Q: The target is a potassium transporter from Halobacteriales, and the stretch used may be only one domain of it. The binder is a 65-residue minibinder.
Target sequence: MTLRTRLEGALAGSSAPSLLVVTDSYVGSTLVADFESVADVGLVTDSERVAERAPDGVRTDVGDLTTPRTLAVGAEATVAVVALGRDRQALLVTQLLRTQFDVGAVVVLLDDPERHDVVDDVATHVVCGSSCLSGELGDALEQALPEPSESHS
Starting binder sequence: MVKKRYLKIRSLLAGDSEESFKKYAKEMNEFRKEFKSSGDPKIREEMKKYFEELQEAHRKKWSKD

Folding the sequences together gives this model.
């Protein structure tokens, strides 16, 4: 079962399924482009460059993403993704979404794996970006290394 | 008293170490859980006020972190 199918199922029966993405990077704009056809997607960012990457069908707001006023554009969201490169900001935004807007499911991007426990208790899911990226870079490094000259059985 | 809890968390937020940040985050989450579970409307309104003050202080201190 694909992620698109699972998201459609989780949001079914709603007249306005809503995904909010709060981001300062192209991780967020890429994610909204992937899901704009299956959900009512909103994007909040502090970067004009990130906002320019969002498809025309995505409601986009550029502002201070750590303030309740800016986040209020997604107040009806059923799911949110907090994809920020700074963990202390990510924690604040996650707390705001859970406490002031009652968003029930929040997926949080974390940079420092040593902070997992303090974010995991407030987020519903945590993805450690540094762990994911180091794995991908390691795979690329292995592909870039010269082939061994030994015979292969 | 809710104020005593607020002052403890505020003092953790004032610290500059990673240890202080982790303690602050843990205490904020415990405060959130107590806020969600409180049945007394007067206490819940007081907690909401302090929780919002702590969120604003967090934003001011680490908005670029």
């Amino acid at each position: 079962m694909t992620l698109r199918t699972r998201l459609e199922g989780a949001l079914a029966g709603s007249s306005a399924p809503s995904l909010l993405v709060v981001t300062d990077s192209y991780v967020g704009s890429t994610l909204v482009a992937d899901f704009e056809s299956v959900a009512d997607v909103g994007l909040v960012t502090d970067s004009e460059r990130v906002a320019e990457r969002a498809p025309d069908g995505v409601r986009t707001d550029v502002g201070d993403l750590t303030t309740p006023r800016t986040l209020a554009v997604g107040a009806e969201a059923t799911v949110a993704v907090v994809a920020l490169g700074r963990d202390r900001q990510a924690l604040l935004v996650t707390q705001l979404l859970r406490t002031q807007f009652d968003v029930g499911a929040v997926v949080v991007l974390l940079d420092d794996p040593e902070r997992h426990d303090v974010v995991d208790d407030v987020a519903t899911h945590v993805v450690c970006g540094s762990s994911c990226l180091s794995g991908e870079l390691g795979d690329a490094l292995e592909q870039a290394l010269p082939e061994p000259s030994e015979s292969h059985s | 008293m809710v104020k005593k809890r607020y002052l403890k968390i505020r003092s953790l937020l004032a610290g500059d170490s990673e240890e202080s940040f982790k303690k602050y985050a843990k205490e904020m989450n415990e405060f959130r859980k107590e806020f969600k579970s409180s049945g007394d409307p007067k206490i819940r309104e007081e907690m909401k006020k302090y929780f919002e003050e702590l969120q604003e202080a967090h934003r001011k201190k680490w908005s670029k972190d």
What does the site look like, and how is each effect judged?

A: The site is a row of helix and loop residues with a greasy strip, Leu91, Leu92, Leu96 and Val118, set among charges. Arg88, Arg98 and Arg115 are positive; Asp64, Asp112, Glu114, Asp117, Asp120 and Asp121 are negative. The binder covers it with its helices 2 and 3 and its C-terminal loop. Nothing here has been measured in a lab: the structures are modelled, and each effect is called from how a structure prediction model scores the interface.

Q: The first mutant is K22Y/K64G. Lys22 is on the binder's helix 2 and Lys64 in its C-terminal loop. What happens?

A: It comes out far behind the starting design in the prediction, so the start remains the running best. Lys22's side chain hydrogen-bonds to the backbone of the target's Glu114 and lies against Val118, while Lys64 only grazes Arg86. With both swaps the model no longer places the binder with confidence, so the new contacts can't be read. A likely factor is that Tyr22 lacks lysine's positive charge beside an acidic stretch, but the pair can't be separated.

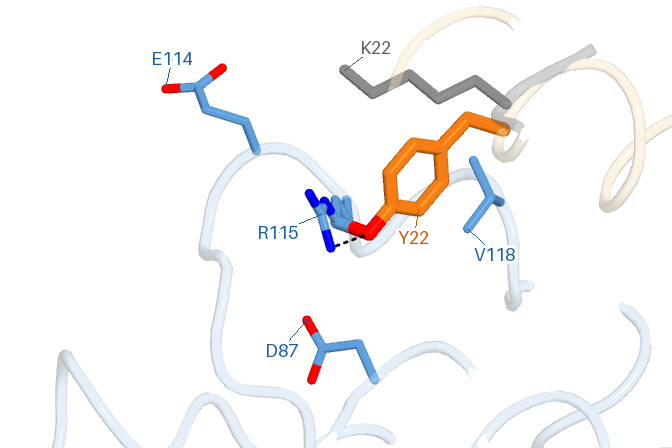
Close-up of K22Y, with the old side chain in gray, the new one in orange, and the target's Asp87, Glu114, Arg115 and Val118 in blue. In every panel, a dashed line is a polar contact in that particular model; the text counts only contacts that most of the models share.

Q: Next is N29Y/W62Q, again on the starting design. Asn29 is on helix 2 and Trp62 near the end of helix 3. How does it do?

A: It is expected to be a much weaker binder than the running best, which stays. Asn29 hydrogen-bonds to the target's Asp121, both side chain and backbone, and Trp62 rests on Arg88. The mutant has no trustworthy placement, so neither replacement's contacts are known. Gln62 gives up the aromatic surface that covers Arg88, which may be part of the loss; N29Y could contribute too.

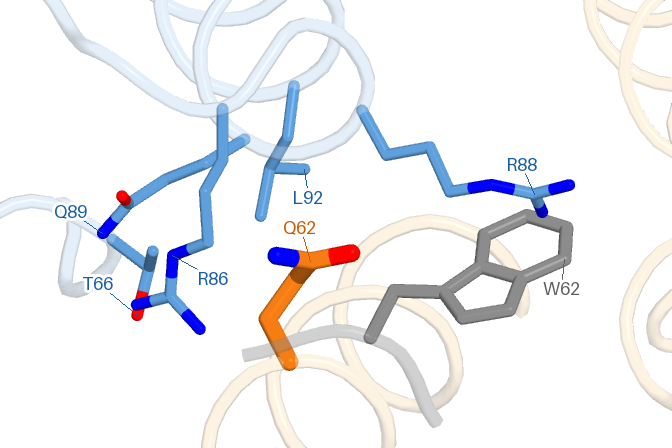
Close-up of W62Q, showing the target's Thr66, Arg86, Arg88, Gln89 and Leu92.

Q: And the triple mutant F21A/K22F/Q55R? Phe21 and Lys22 are neighbours on helix 2; Gln55 is on helix 3.

A: It underperforms the running best in silico by a wide margin and is dropped. Phe21 covers the target's Arg88, Leu91 and Arg115. Lys22 has its Glu114 and Val118 contacts, and Gln55 sits on Leu92 and Leu96 while hydrogen-bonding to Thr99 and Gln100. The binding pose is again too uncertain to interpret. Ala21 is probably too small to fill phenylalanine's place, though three swaps at once leave the blame shared.

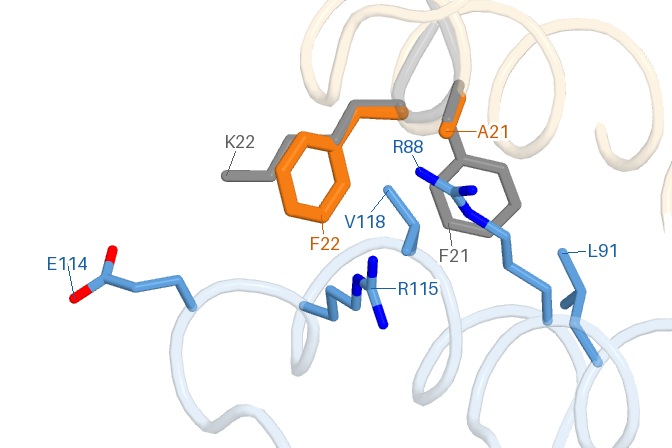
Close-up of K22F and F21A, with the mutant laid onto the earlier design's pose, near the target's Arg88, Leu91, Glu114, Arg115 and Val118.

Q: F21Y/H58F keeps a ring at position 21 and puts one at position 58, on helix 3. What is its effect?

A: This mutant comes out behind the running best, plainly but less drastically than the others so far. Tyr21 keeps Phe21's contacts with the target's Arg88, Leu91 and Arg115. His58 hydrogen-bonds to the backbone of Arg88 and touches Leu92; Phe58 covers Arg88, Leu91 and Leu92 but loses that bond. The missing hydrogen bond may outweigh the added contact, although F21Y is not cleared.

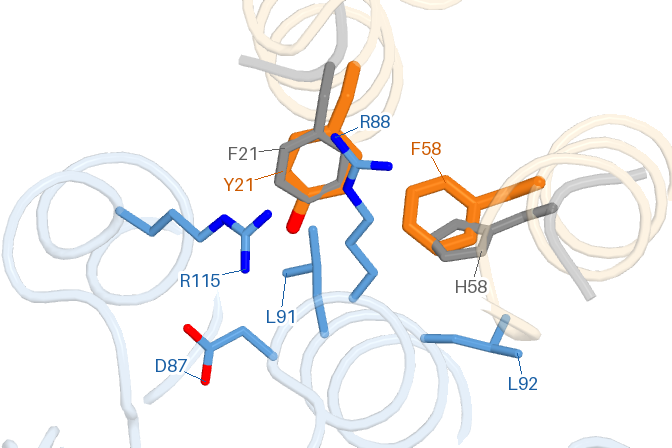
Close-up of F21Y and H58F, with the target's Asp87, Arg88, Leu91, Leu92 and Arg115.

Q: K8R/F51M/H58Y changes position 58 differently, along with Lys8 on helix 1 and Phe51 on helix 3. Where does that land?

A: It outperforms the starting design in silico and becomes the running best, so all three swaps are carried forward. Position 8 has no steady contact with the target before or after, and Met51 stays against Thr99 as Phe51 did. Tyr58 keeps histidine's hydrogen bond to the backbone of Arg88 and its contact with Leu92, and adds contact with Arg88 itself. Elsewhere, the binder's Ala25 now reaches Leu91 and its Arg32 reaches Arg98. Tyr58 plausibly helps by pairing a ring with a polar group, but the swaps were not tested apart.

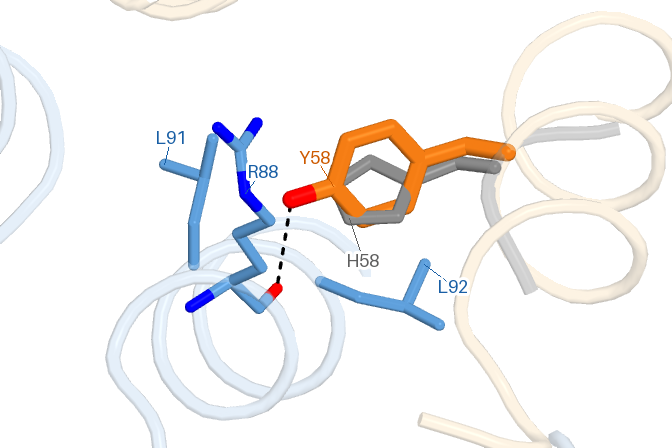
Close-up of H58Y, with the target's Arg88, Leu91 and Leu92.

Q: On that new running best, what does K22R/D65Q do? Position 65 is the binder's last residue.

A: It is expected to be a stronger binder, and both swaps are kept. Arg22 holds the same contacts as Lys22, a hydrogen bond to the backbone of the target's Glu114 and packing on Val118, and residue 65 brushes Arg86 either way. Around them, Phe21 gains Val118, Ala25 loses it, and Asn29 loses its bond to the backbone of Asp121. Those mixed shifts don't explain the gain. It does fit the idea that a positive charge suits position 22.

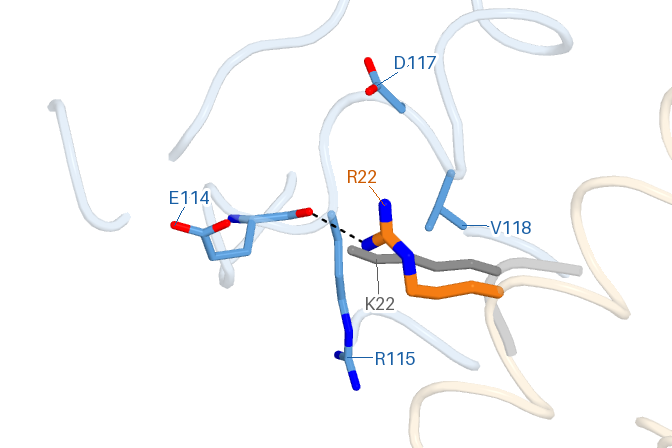
Close-up of K22R, with the target's Glu114, Arg115, Asp117 and Val118.

Q: Then W62F/S63A, at the end of helix 3 and the start of the loop?

A: It comes out level with the running best, which stays as it was. Phe62 still lies on the target's Arg88, as Trp62 did. Ser63 lightly touches Thr66 and Gln89, whereas Ala63 rests on Thr66. The binder's Tyr24 also gains Leu91 and Ala25 gains Val118, without a visible payoff. A smaller aromatic ring seems to be enough to cover Arg88.

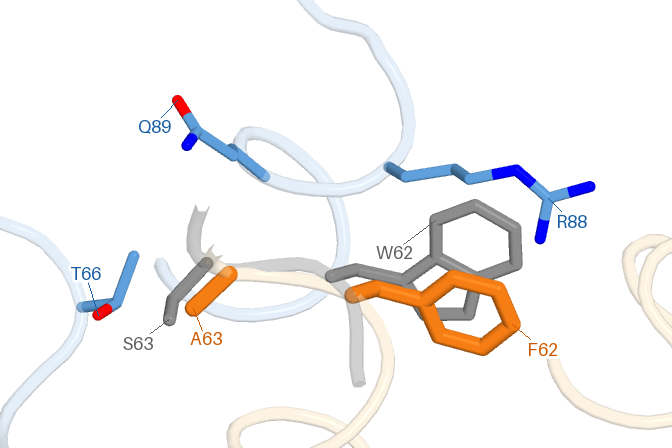
Close-up of S63A and W62F, with the target's Thr66, Arg88 and Gln89.

Q: E18A/R22L/E52S removes three charges, two on helix 2 and one on helix 3. What follows?

A: The mutant falls far behind the running best in the prediction and is not kept. Glu18 forms a salt bridge with the target's Arg115, despite sitting near the like-charged Asp112. Arg22 has its bond to Glu114 and its contact with Val118, and Glu52 lies against Gln100. No confident placement remains to show what replaces them. Losing charged partners is a reasonable suspicion, with no way to rank the three.

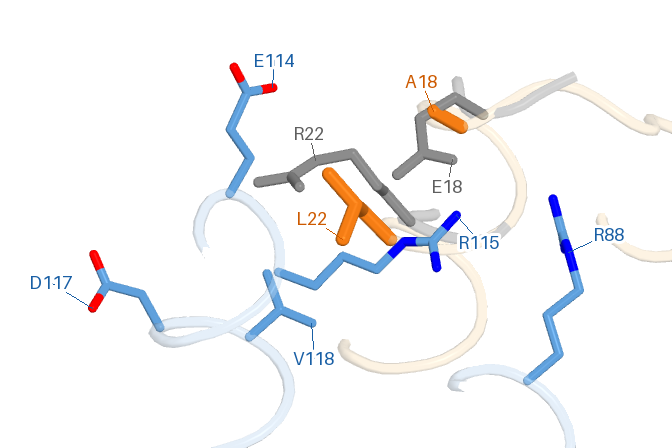
Close-up of R22L and E18A, with the target's Arg88, Glu114, Arg115, Asp117 and Val118.

Q: What about K36R/Y58L, on helices 2 and 3?

A: It is expected to be a far weaker binder, so the running best holds. Arg36 keeps lysine's salt bridge with the target's Asp102 but sits close to the like-charged Arg98. Leu58 touches only Leu92, losing the hydrogen bond to the backbone of Arg88 and the packing on Arg88. Elsewhere, Met28 gains Gln95 and Trp62 gains Leu92, while Phe21 loses Val118 and Arg59 loses both its salt bridge with Asp64 and its contact with Leu92. Leucine has no polar group to replace tyrosine's bond, which probably matters, though K36R came along.

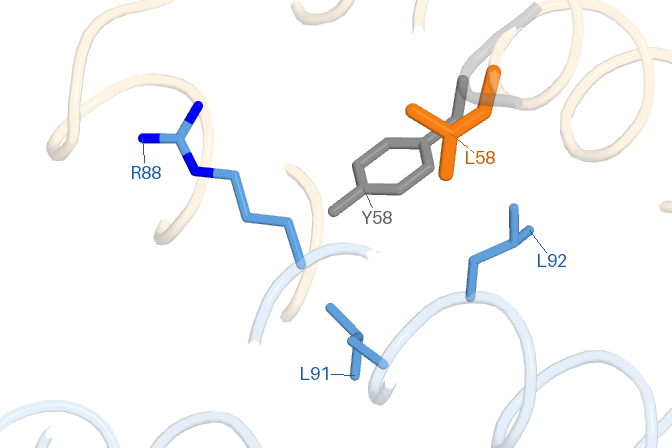
Close-up of Y58L, with the target's Arg88, Leu91 and Leu92.

Q: And F21Y/R22I, side by side on helix 2?

A: It underperforms the running best in silico by a large margin. Tyr21 stays on the target's Arg88, Leu91 and Arg115 but loses Val118. Ile22 still touches Val118 but gives up the hydrogen bond to the backbone of Glu114. Gln65 gains a bond to Arg88, and Ala25 loses Leu91. Isoleucine offers grease where charge and polarity seem to be wanted, but F21Y may share the cost.

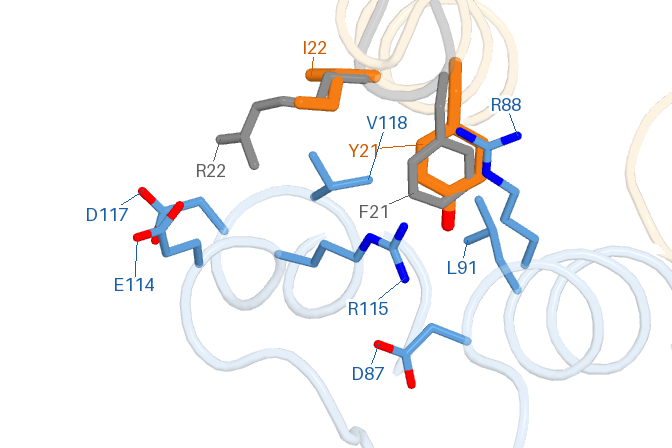
Close-up of F21Y and R22I, with the target's Asp87, Arg88, Leu91, Glu114, Arg115, Asp117 and Val118.

Q: N29R/K48M puts a positive charge on helix 2 and removes one from helix 3. What is the result?

A: It comes out ahead in the prediction and becomes the running best, with both swaps carried forward. Asn29 only rests on the target's Asp121; Arg29 makes a salt bridge with it and also covers Asp120. Lys48 has no steady contact, and Met48 just grazes Thr99. Tyr24 gains Leu91 and Ala25 gains Val118, while Arg32 loses its bond to the backbone of Asp121 and Lys36 its salt bridge with Asp102. A positive charge facing two acids is the likeliest help, though K48M is not ruled out.

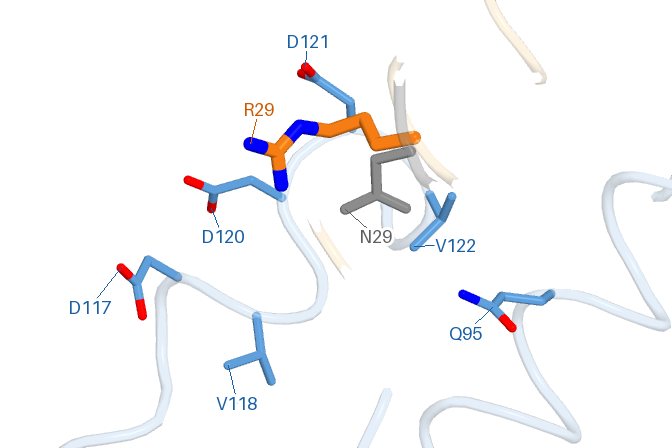
Close-up of N29R, with the target's Gln95, Asp117, Val118, Asp120, Asp121 and Val122.

Q: On this running best, how does A25M/W62F fare? Ala25 is in the middle of helix 2.

A: It is expected to be a much weaker binder. Met25 touches the same target residues as Ala25, Leu91 and Val118, and Phe62 stays on Arg88. Nearby, Glu18 gains a salt bridge with Arg88, and Arg29 gains one with Asp120 plus contact with Val118 but no longer packs on Asp120. Phe21 loses Val118 and Tyr24 loses Leu91. The longer methionine may crowd its neighbours, though W62F was changed too.

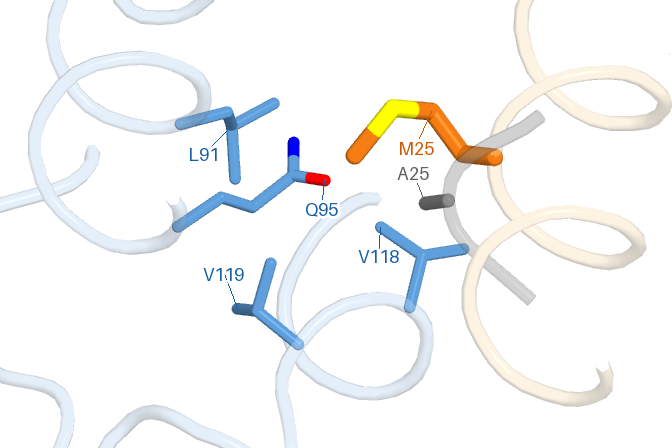
Close-up of A25M, with the target's Leu91, Gln95, Val118 and Val119.

Q: M28V/E34A is also on helix 2. What does it do?

A: It lands far behind the running best and is set aside. Position 28 only grazes the target's Gln95 with either side chain, and position 34 has no steady contact. Arg32 gains a salt bridge with Asp121, while Tyr24 and Ala25 lose Leu91 and Arg29 loses Asp120. These changes don't account for so large a drop.

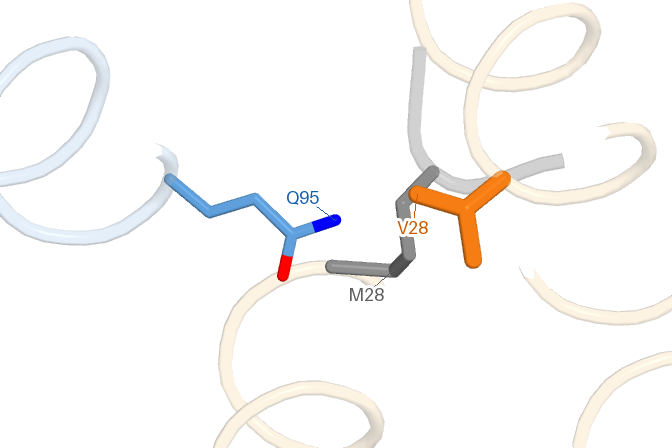
Close-up of M28V, with the target's Gln95.

Q: What about A25M/R29N/W62F?

A: This one also underperforms the running best by a wide margin in silico. Met25 keeps the target's Leu91 but not Val118, and Phe62 stays on Arg88. Asn29 hydrogen-bonds to Gln95 and to the backbone of Val118 and touches Asp120, but the salt bridge with Asp121 is gone. Glu18 gains one with Arg88, Arg32 trades Arg98 for Val122, Phe21 loses Val118 and Tyr24 loses Leu91. Neutral asparagine can't replace arginine's charge, but A25M/W62F does as badly without R29N, so its share is unclear.

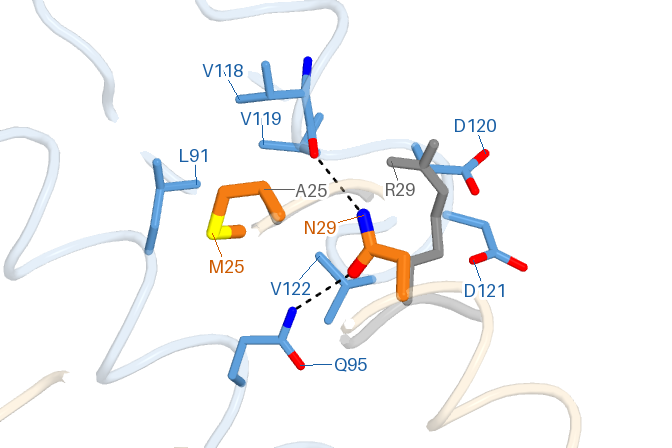
Close-up of R29N and A25M, with the target's Leu91, Gln95, Val118, Val119, Asp120, Asp121 and Val122.

Q: And R32Y/E52N, on helices 2 and 3?

A: There is no real difference from the running best, which is retained. Arg32 packs on the target's Arg98 and Thr99 despite the like charge of Arg98. Tyr32 keeps both contacts, adds Val122 and hydrogen-bonds to Arg98. Asn52 hydrogen-bonds to Gln100, where Glu52 merely touched it. Met28 gains Gln95, Arg29 gains a bond to the backbone of Asp117, and residue 65's backbone loses its bond to Arg86. Easing the charge clash looks attractive, yet it brings no predicted gain.

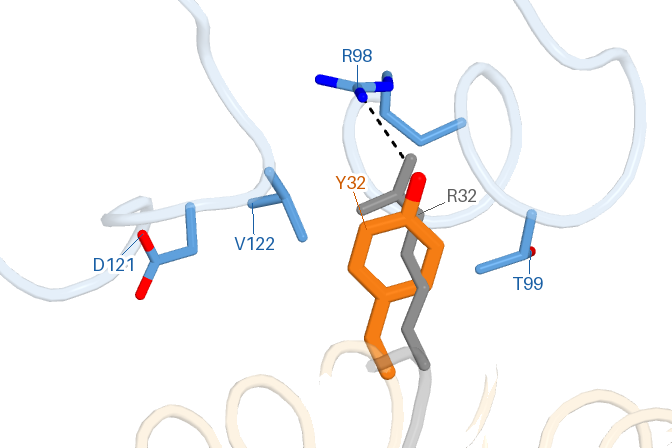
Close-up of R32Y, with the target's Arg98, Thr99, Asp121 and Val122.

Q: W62F/S63A was tried on an earlier running best. What does it do on the current one?

A: It again comes out about even, and the running best is unchanged. Phe62 keeps the target's Arg88. Ala63 keeps the backbone hydrogen bond to Gln89 and adds contact with Thr66, and Asp16's backbone gains a bond to Arg88. As before, either aromatic side chain appears to serve at position 62.

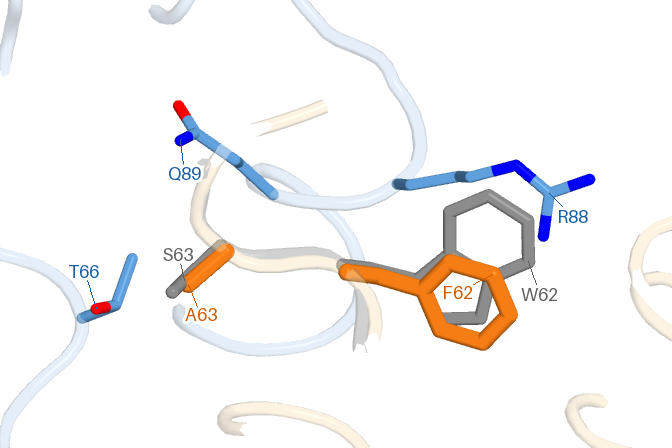
Close-up of S63A and W62F on the later design, with the target's Thr66, Arg88 and Gln89.

Q: And A25M/M28V, one helical turn apart on helix 2?

A: It is expected to bind far more weakly than the running best, and is not kept. Met25 still touches the target's Leu91 and Val118, and Val28 still grazes Gln95. Glu18 gains a salt bridge with Arg88, and Arg29 gains Val118 and a bond to the backbone of Asp117 but loses Asp120. Phe21 loses Val118 and Tyr24 loses Leu91. Methionine's extra size at 25 may again disturb the neighbours, with M28V as a possible partner in the loss.

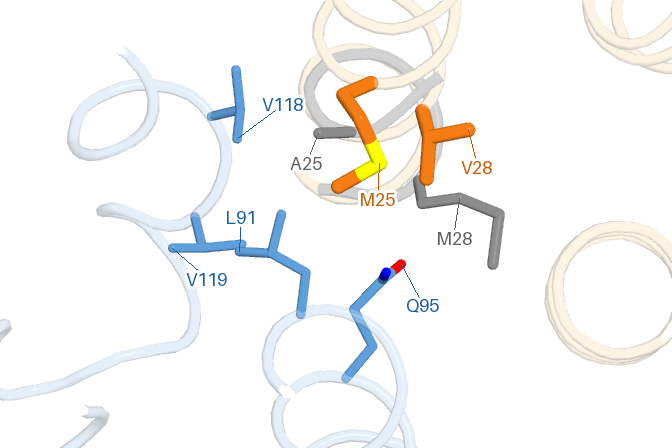
Close-up of A25M and M28V, with the target's Leu91, Gln95, Val118 and Val119.

Q: Which design is the overall best, and how does it compare with the start?

A: It is the N29R/K48M mutant, which also carries K8R, F51M, H58Y, K22R and D65Q. It is expected to be a far stronger binder than the starting design, and its modelled interface is confident.
Final binder sequence: MVKKRYLRIRSLLAGDSEESFRKYAKEMREFRKEFKSSGDPKIREEMMKYMEELQEAYRKKWSKQ

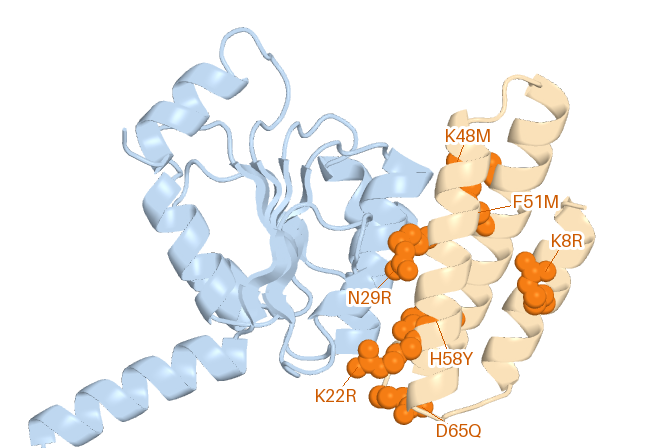
The whole final complex, with the target in pale blue, the binder in pale orange, and the side chains that differ from the start as orange spheres.

Q: So what does this target want from a binder?

A: The predictions favor positive charge on helix 2 facing the target's acidic stretch. Position 22 does best with arginine; tyrosine, phenylalanine, leucine and isoleucine there all appear in much weaker mutants, though never alone. Arginine at 29 suits Asp120 and Asp121, with its credit shared with K48M.

Around Arg88 and the leucines, they favor aromatic side chains. Position 58 seems to want a ring that can also hydrogen-bond, as tyrosine does; phenylalanine and leucine both came with losses. Position 62 accepts tryptophan or phenylalanine, while glutamine appeared in a failing pair. Phenylalanine is the safer choice at 21, since alanine and tyrosine appear only in weaker mutants.

Position 25 is best kept small: methionine was in three much weaker mutants, always with company. Methionine is best left at 28, for reasons the contacts don't show. Position 32 tolerates arginine or tyrosine. What to avoid, then, is grease in place of charge at 22, bulk at 25, and loss of the hydrogen bond at 58.